Mutations in a minibinder against a DUF4279 domain-containing protein

The target was a DUF4279 domain-containing protein from Verrucomicrobium spinosum.

Target sequence: MQTHFNFRRPLPKQGALLEILKKMSVFQAKLTIVSATLTPAQITKELAQAATFSKAIGDPKPGNNSVHEKSLWILHFGEEREEALQLLQERFLHFVGLNKGVLSQLATTPDTAIYLTIIAAYSGFHMGLVLTTEEIALLAEARVALDFNVSVEDD

Starting binder sequence: SIDEYYPKKWEELEEIRDYAEEAKKEAEEEGGEEGDKTIKLAEKVLKRARRNMIILLKDYRGLYDER

A model of the two together, with the target as the first chain:
């Protein structure tokens, strides 16, 4: 499109605002271990992997006077835009594949649960994540529950 | 000592919110058709930033739930 009649210009921030809007549709993944019996340090030791975020039993909860009654250990696999979603899948499946025996053992510990959360904050009419039967079997072997947290916004 | 991820993500959303609020204020002072377009874009960014902040807070607090 020609711009030869450029006597009226958009305000400087219109382009940046449009780009920000496009980038706010993202996919995230994280693995969470919740346990009333294991500490975050024990989980880190067993997996040889530091958490992105953790809380111990007795740690204060934000926003009120309650405390954590279970340990929380979270590994965040980052975020990707839809066109690079396969990279996100490769990261969490690689981790689960390497650690499936340890994860399965942790998950059988009393009052311990492991789940993989897929977070999709999307602005549009489509989204897609495909797990093959082999990938589903891997999660089952590791005793990792699958949790989808999808939010679709108009406009 | 290991709470770096969520504060960094929160800071990024605050920067986006502040940027859009400033753009809206400037557009309100400019007025006109181009000002109105900028206001509408900024309001969309603000709405999504607030939604993503809620999601981030729920992510942070929801995983403190001992389900």
């Amino acid at each position: 499109m020609q711009t030869h009649f450029n006597f009226r210009r958009p305000l400087p921030k219109q382009g940046a605002l449009l780009e920000i809007l496009k980038k706010m549709s993202v996919f995230q993944a994280k693995l969470t271990i919740v346990s009333a019996t294991l500490t975050p340090a024990q989980i880190t030791k067993e997996l040889a992997q530091a958490a992105t975020f953790s809380k111990a039993i007795g740690d204060p909860k934000p926003g009120n006077n309650s405390v954590h009654e279970k340990s929380l250990w979270i590994l965040h696999f980052g975020e990707e835009r839809e066109e690079a979603l396969q990279l996100l899948q490769e990261r969490f499946l690689h981790f689960v594949g390497l650690n499936k025996g340890v994860l399965s053992q942790l998950a059988t510990t009393p009052d311990t649960a492991i789940y993989l959360t897929i977070i999709a904050a999307y602005s549009g009419f489509h989204m897609g994540l495909v797990l093959t039967t082999e990938e589903i079997a891997l999660l089952a072997e590791a005793r990792v529950a699958l949790d989808f947290n999808v939010s679709v916004e108009d406009d | 000592s290991i709470d770096e991820y969520y504060p960094k993500k929160w800071e990024e959303l605050e920067e986006i919110r502040d940027y859009a609020e400033e753009a809206k204020k400037e557009a309100e002072e400019e007025g006109g058709e181009e000002g109105d377009k900028t206001i509408k874009l900024a309001e969309k960014v603000l709405k999504r930033a607030r939604r993503n902040m809620i999601i981030l807070l729920k992510d942070y607090r929801g995983l403190y739930d001992e389900r």

All structures and changes in binding described here were computed, and none was measured.

1. The binder mutation Asp65→Glu lengthened an acidic residue in the C-terminal loop that had no lasting target contact. Predicted affinity rose, and the mutation was kept. Glu65 made no lasting contact either, but binder Tyr5, Tyr64 and Arg67 gained contacts with target Phe53, Lys61 and Tyr115, respectively, suggesting an indirect effect.

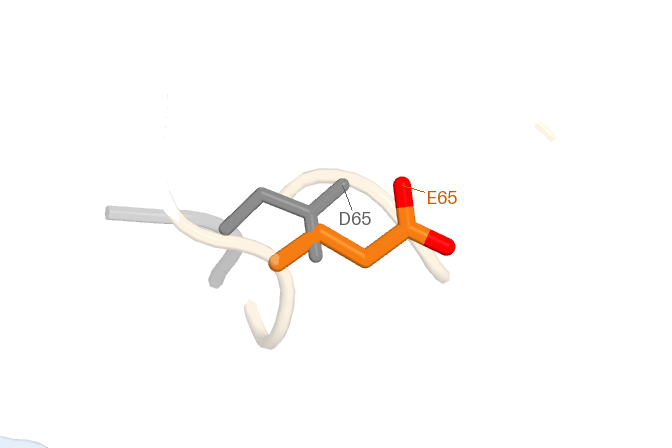
Binder Asp65→Glu, with the old side chain gray and the new one orange; target residues, blue in other close-ups, are too distant to appear. Throughout, dashed lines are the polar contacts of just the one model drawn; some don't hold up in repeat predictions, and the text doesn't count them.

2. Tyr19→Phe/Arg61→Asn altered both binder helices. Tyr19, in the first, lay against target Lys13, Ala16, Leu17 and Ile20, while Arg61, in the second, had no steady partner. The variant ranked lower in the prediction and was dropped. Phe19 preserved the packing and Asn61 grazed the target, but the pose shifted and binder Arg51 lost hydrogen bonds to the target backbone. Neither mutation could be blamed individually.

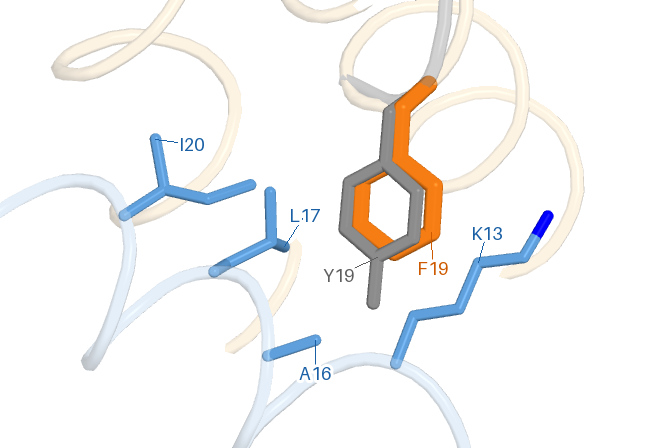
Tyr19→Phe beside target Lys13, Ala16, Leu17 and Ile20, with the old binder superimposed on the new pose.

3. Lys44→Arg enlarged a basic residue of the binder's second helix that rested on target Leu21. The variant was predicted to bind worse and was discarded. Arg44 still touched Leu21, although binder Thr38 parted from target Leu11. The local contacts offered no clear explanation.

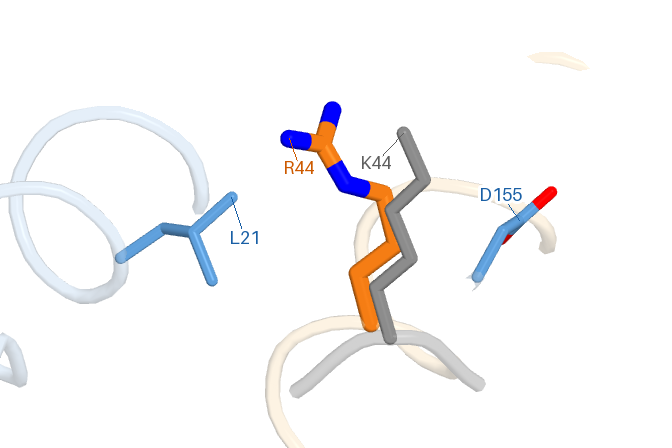
Lys44→Arg with target Leu21 and Asp155.

4. Lys44→Arg/Ala49→Val paired that mutation, beside target Leu21, with one at a second-helix alanine that skimmed target Met24. It came out behind in the prediction and was not kept. Val49 packed against Met24, but binder Arg51 lost its hydrogen bond to that residue's backbone. The added hydrophobic contact apparently could not rescue a design carrying Arg44.

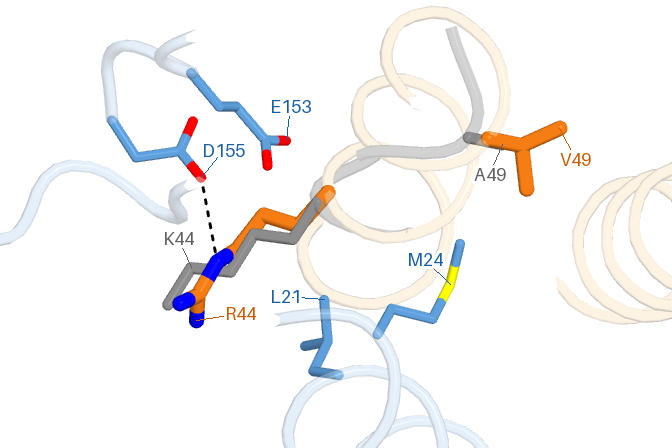
Lys44→Arg/Ala49→Val with target Leu21, Met24, Glu153 and Asp155.

5. Asn52→Asp replaced a residue of the binder's second helix that hydrogen-bonded to the backbone of target Met24. Predicted affinity fell, so Asn52 stayed. Asp52 only brushed target Met24 and Ala121. Aspartate lacks asparagine's amide donor, so the lost hydrogen bond was a plausible cause.

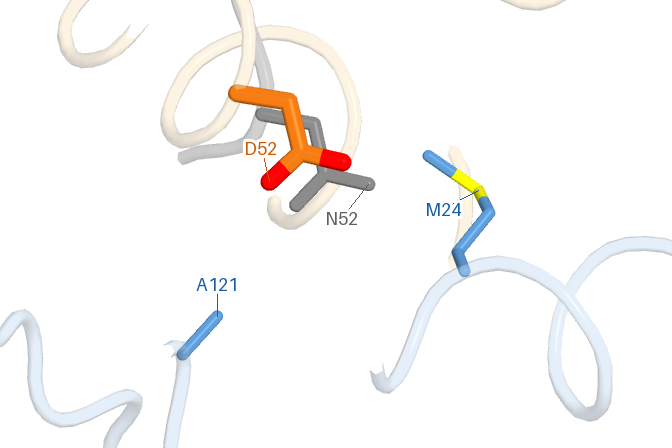
Asn52→Asp with target Met24 and Ala121.

6. Tyr19→Phe/Leu63→Val removed a hydroxyl from the binder ring lying on target Lys13, Ala16, Leu17 and Ile20, and shortened a second-helix residue that touched target Leu72. By the model, this variant was more likely to bind, and it became the best design so far. Phe19 kept the same partners, Val63 made only glancing contacts, and binder Asp3 gained packing against target Pro62. Phenylalanine may suit that largely nonpolar helical face, and valine may let the binder settle closer, but their contributions were not separated.

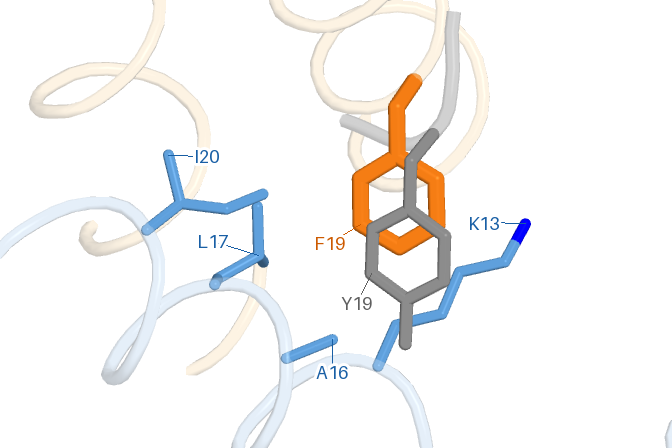
Tyr19→Phe against target Lys13, Ala16, Leu17 and Ile20.

7. Glu21→Leu/Arg61→Asn removed a charge from each binder helix, at positions without persistent target contacts. Predicted affinity fell sharply, and both mutations were dropped. Leu21 stayed clear of the target and Asn61 grazed target Pro62, while binder Asp3 lost its salt bridge to target Lys55. The harm seemed indirect, and its source was unresolved.

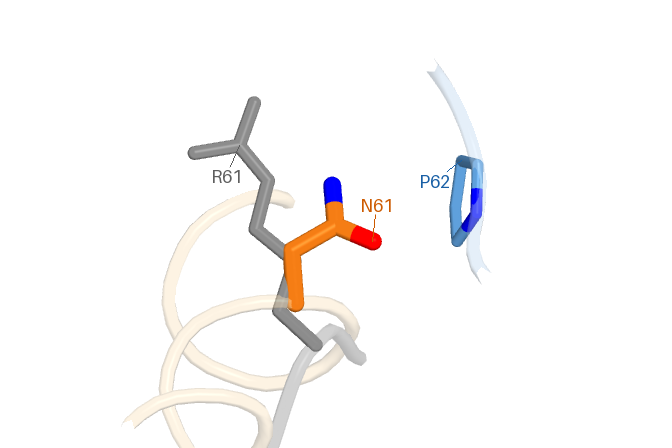
Arg61→Asn near target Pro62, with the old binder overlaid on the new pose.

8. Ile2→Ser/Arg51→Glu changed two well-connected binder residues. Ile2, opening the first helix, packed on target Phe53 and Lys55. Arg51, in the second, formed a salt bridge with target Glu153 and hydrogen bonds to Ser123 and the backbone of Met24 and Tyr122. The model ranked the variant lower, and it was set aside. The pose moved, Ser2 had no stable partner, and Glu51 scarcely reached Glu153. Either the lost hydrophobic packing or the reversed charge beside an acid could have been responsible.

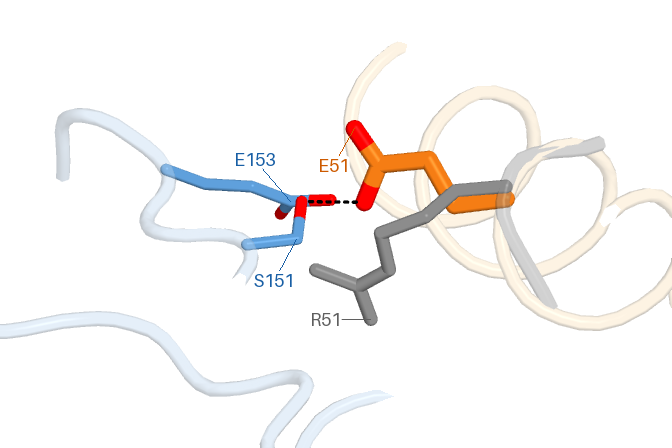
Arg51→Glu with target Ser151 and Glu153, the old binder superimposed on the new pose.

9. Ala49→Val, now alone, enlarged the binder residue at the fringe of target Met24. Predicted affinity was essentially unchanged, and alanine was retained. Val49 also barely reached Met24, so the extra bulk seemed to buy little.

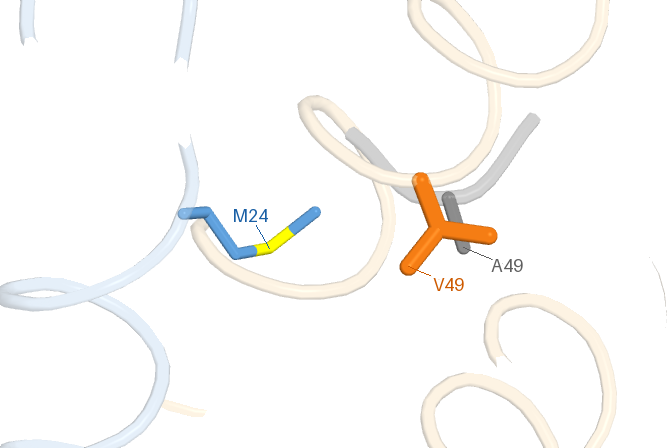
Ala49→Val near target Met24.

10. Ile2→Ser/Lys44→Arg altered the binder residues resting on target Phe53 and Lys55 and on target Leu21, respectively. The variant came out far behind in the prediction and was discarded. Arg44 stayed on Leu21, but Ser2 moved to target Thr52, and binder Asp3 lost hold of target Lys55 and Pro62. Serine may have been too small to anchor the helix end, although Arg44 had also been unfavorable alone.

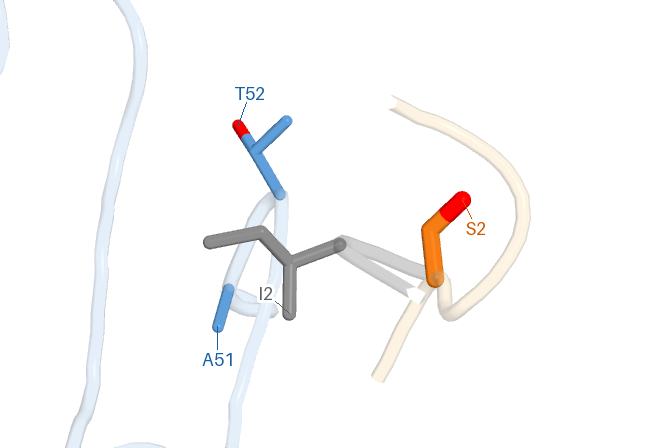
Ile2→Ser with target Ala51 and Thr52, the old binder overlaid on the new pose.

11. Asn52→Asp was revisited in the best design so far, where binder Asn52 merely skirted target Met24 and Ala121. The prediction hardly moved, and the mutation was not adopted. Asp52 made similarly faint contacts, although binder Arg51 lost its salt bridge to target Glu153. Unlike in variant 5, asparagine had no hydrogen bond to forfeit, which may explain the tolerance.

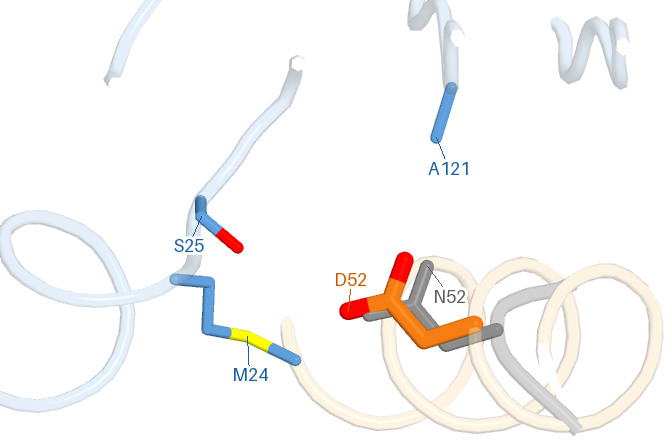
Asn52→Asp with target Met24, Ser25 and Ala121.

12. Lys47→Arg/Arg61→Asn changed the binder's second helix, where Lys47 lay against target Glu153 and Arg61 had no regular partner. The variant was much less likely to bind, by the model, and was dropped. Arg47 only grazed target Asp154, Asn61 packed on target Pro62, and binder Asp3 lost its contacts as the pose shifted. Every variant containing Asn61 had fared worse, perhaps because asparagine supports a helix poorly, but it was never tested alone.

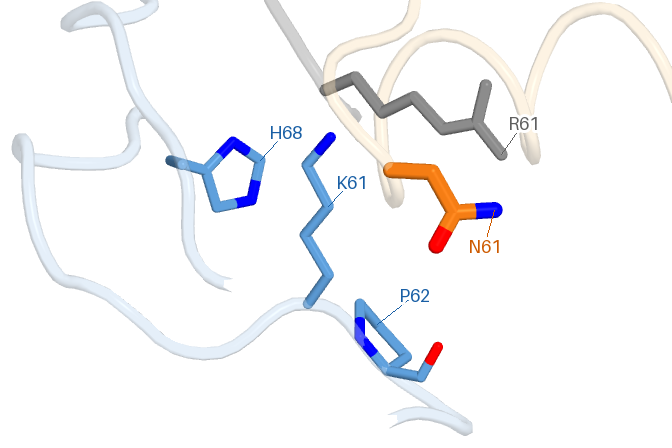
Arg61→Asn with target Lys61, Pro62 and His68, the old binder superimposed on the new pose.

13. Ile2→Ser/Pro7→Ala modified the start of the binder's first helix, where Ile2 touched target Phe53 and Lys55 and Pro7 had no steady contact. It was predicted to bind much worse and was not carried forward. Ser2 touched Phe53 and hydrogen-bonded to Lys55, while Ala7 stayed off the target. A polar bond may be a poor substitute for isoleucine's packing, though removing proline could also have reshaped the helix.

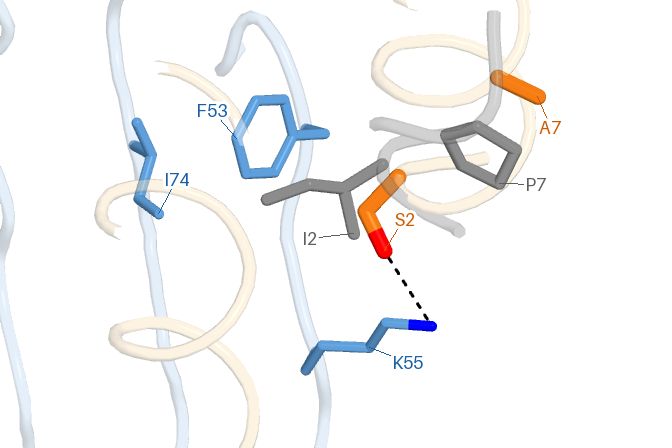
Ile2→Ser/Pro7→Ala with target Phe53, Lys55 and Ile74.

14. Asp3→Asn neutralized the first-helix binder residue that paired with target Lys55 and packed on Pro62. Predicted affinity dropped steeply, so aspartate remained. Asn3 lost both contacts and only brushed target Phe53 and Ser54, and several second-helix hydrogen bonds disappeared. Because the two side chains are similar in size, the negative charge was probably what mattered.

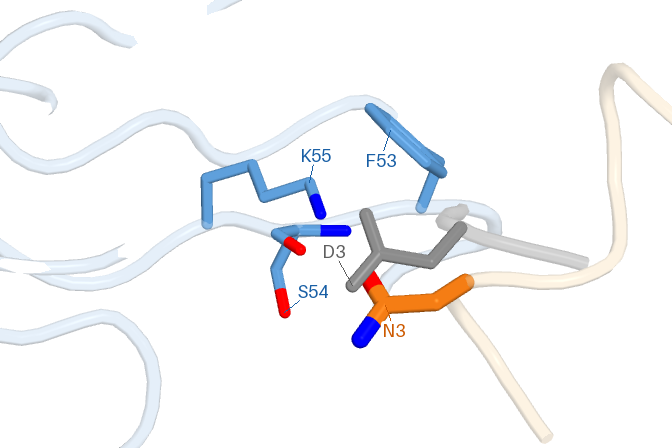
Asp3→Asn with target Phe53, Ser54 and Lys55, the old binder overlaid on the new pose.

15. Thr38→Lys replaced a residue early in the binder's second helix that packed on target Leu11 and hydrogen-bonded to Gln14. The variant ranked far lower in the prediction and was discarded. Lys38 lay against Gln14 without that bond, and binder Glu30 and Glu34 lost their links to Leu11 and Gln14, respectively. Threonine offers a methyl and a hydroxyl at short reach, a combination this site appeared to favor.

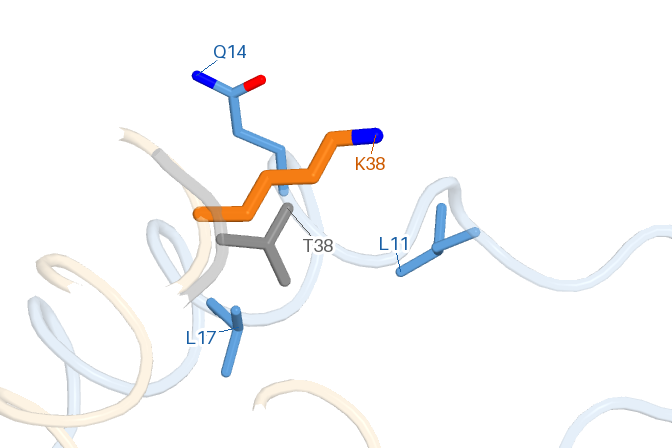
Thr38→Lys with target Leu11, Gln14 and Leu17.

16. Val63→Ile added a carbon to the binder residue that lightly touched target Lys30, His68, Leu72 and Ile74. It was predicted to bind worse, and valine was kept. Ile63 packed on target Lys55, which lost its salt bridge to binder Asp3. The larger side chain may have disturbed that pair, consistent with the earlier gain when valine replaced leucine alongside Tyr19→Phe.

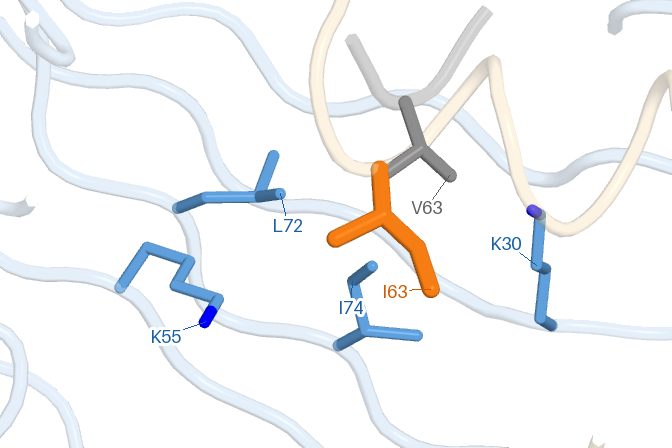
Val63→Ile with target Lys30, Lys55, Leu72 and Ile74.

17. Thr38→Ala/Tyr64→Trp altered both ends of the binder's second helix. Thr38 engaged target Leu11 and Gln14, while Tyr64 packed on target Pro62 and His68 and made a backbone hydrogen bond with Lys61. Predicted affinity fell substantially, and neither mutation was kept. Trp64 packed on all three of those loop residues without the hydrogen bond. Ala38, like Lys38, lost the Leu11 contact and the bond to Gln14, suggesting a shared cause, although tryptophan may have contributed.

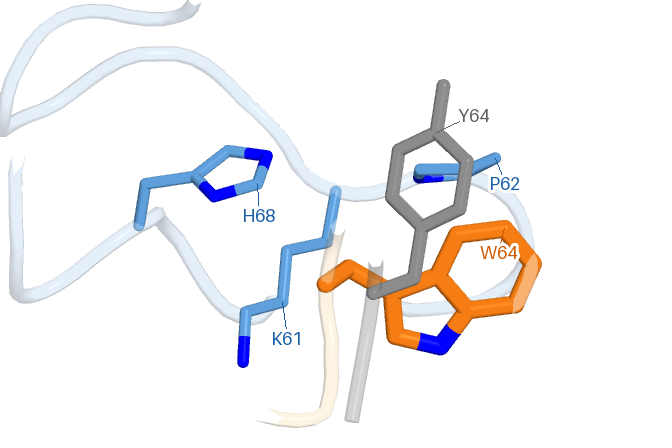
Tyr64→Trp with target Lys61, Pro62 and His68.

The best design overall was variant 6, carrying Tyr19→Phe/Leu63→Val/Asp65→Glu. It had a confidently modelled interface and was predicted to bind far better than the starting design.

Final binder sequence: SIDEYYPKKWEELEEIRDFAEEAKKEAEEEGGEEGDKTIKLAEKVLKRARRNMIILLKDYRGVYEER

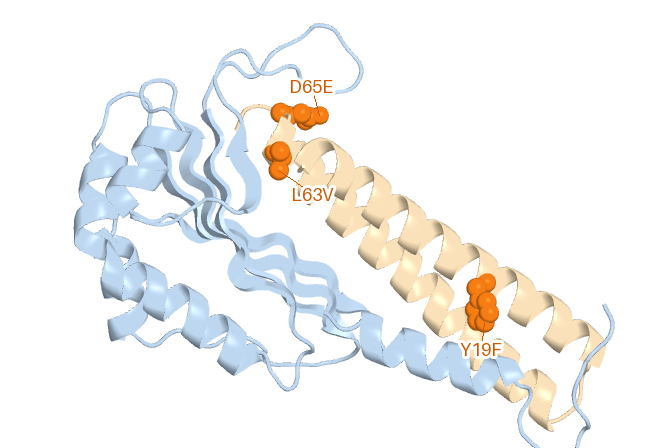
The final complex, with the target pale blue, the binder pale orange and the side chains that differ from the start as orange spheres.

The predictions favored a binder that covered the target's helical face at Leu17, Ile20, Leu21 and Met24 with nonpolar side chains, here Ile16, Phe19, Leu41 and Val45. Single mutations gave the clearest support to two anchors: an acid at binder position 3, facing target Lys55, and a compact threonine at 38, between target Leu11 and Gln14. They also favored lysine over arginine at binder position 44 and valine over isoleucine at 63, with glutamate preferred to aspartate at 65.

Evidence from paired mutations was less direct. It favored a hydrophobic residue at binder position 2 against target Phe53, tyrosine at 64 on the target's Pro62 loop, and arginine at 51, which together with binder Arg48 met target Ser123 and Glu153. The predictions argued against neutralizing binder Asp3 or replacing Thr38 with lysine and, more tentatively, against serine at 2 or asparagine at 61. Added bulk at 49 and an acid at 52 brought no predicted benefit.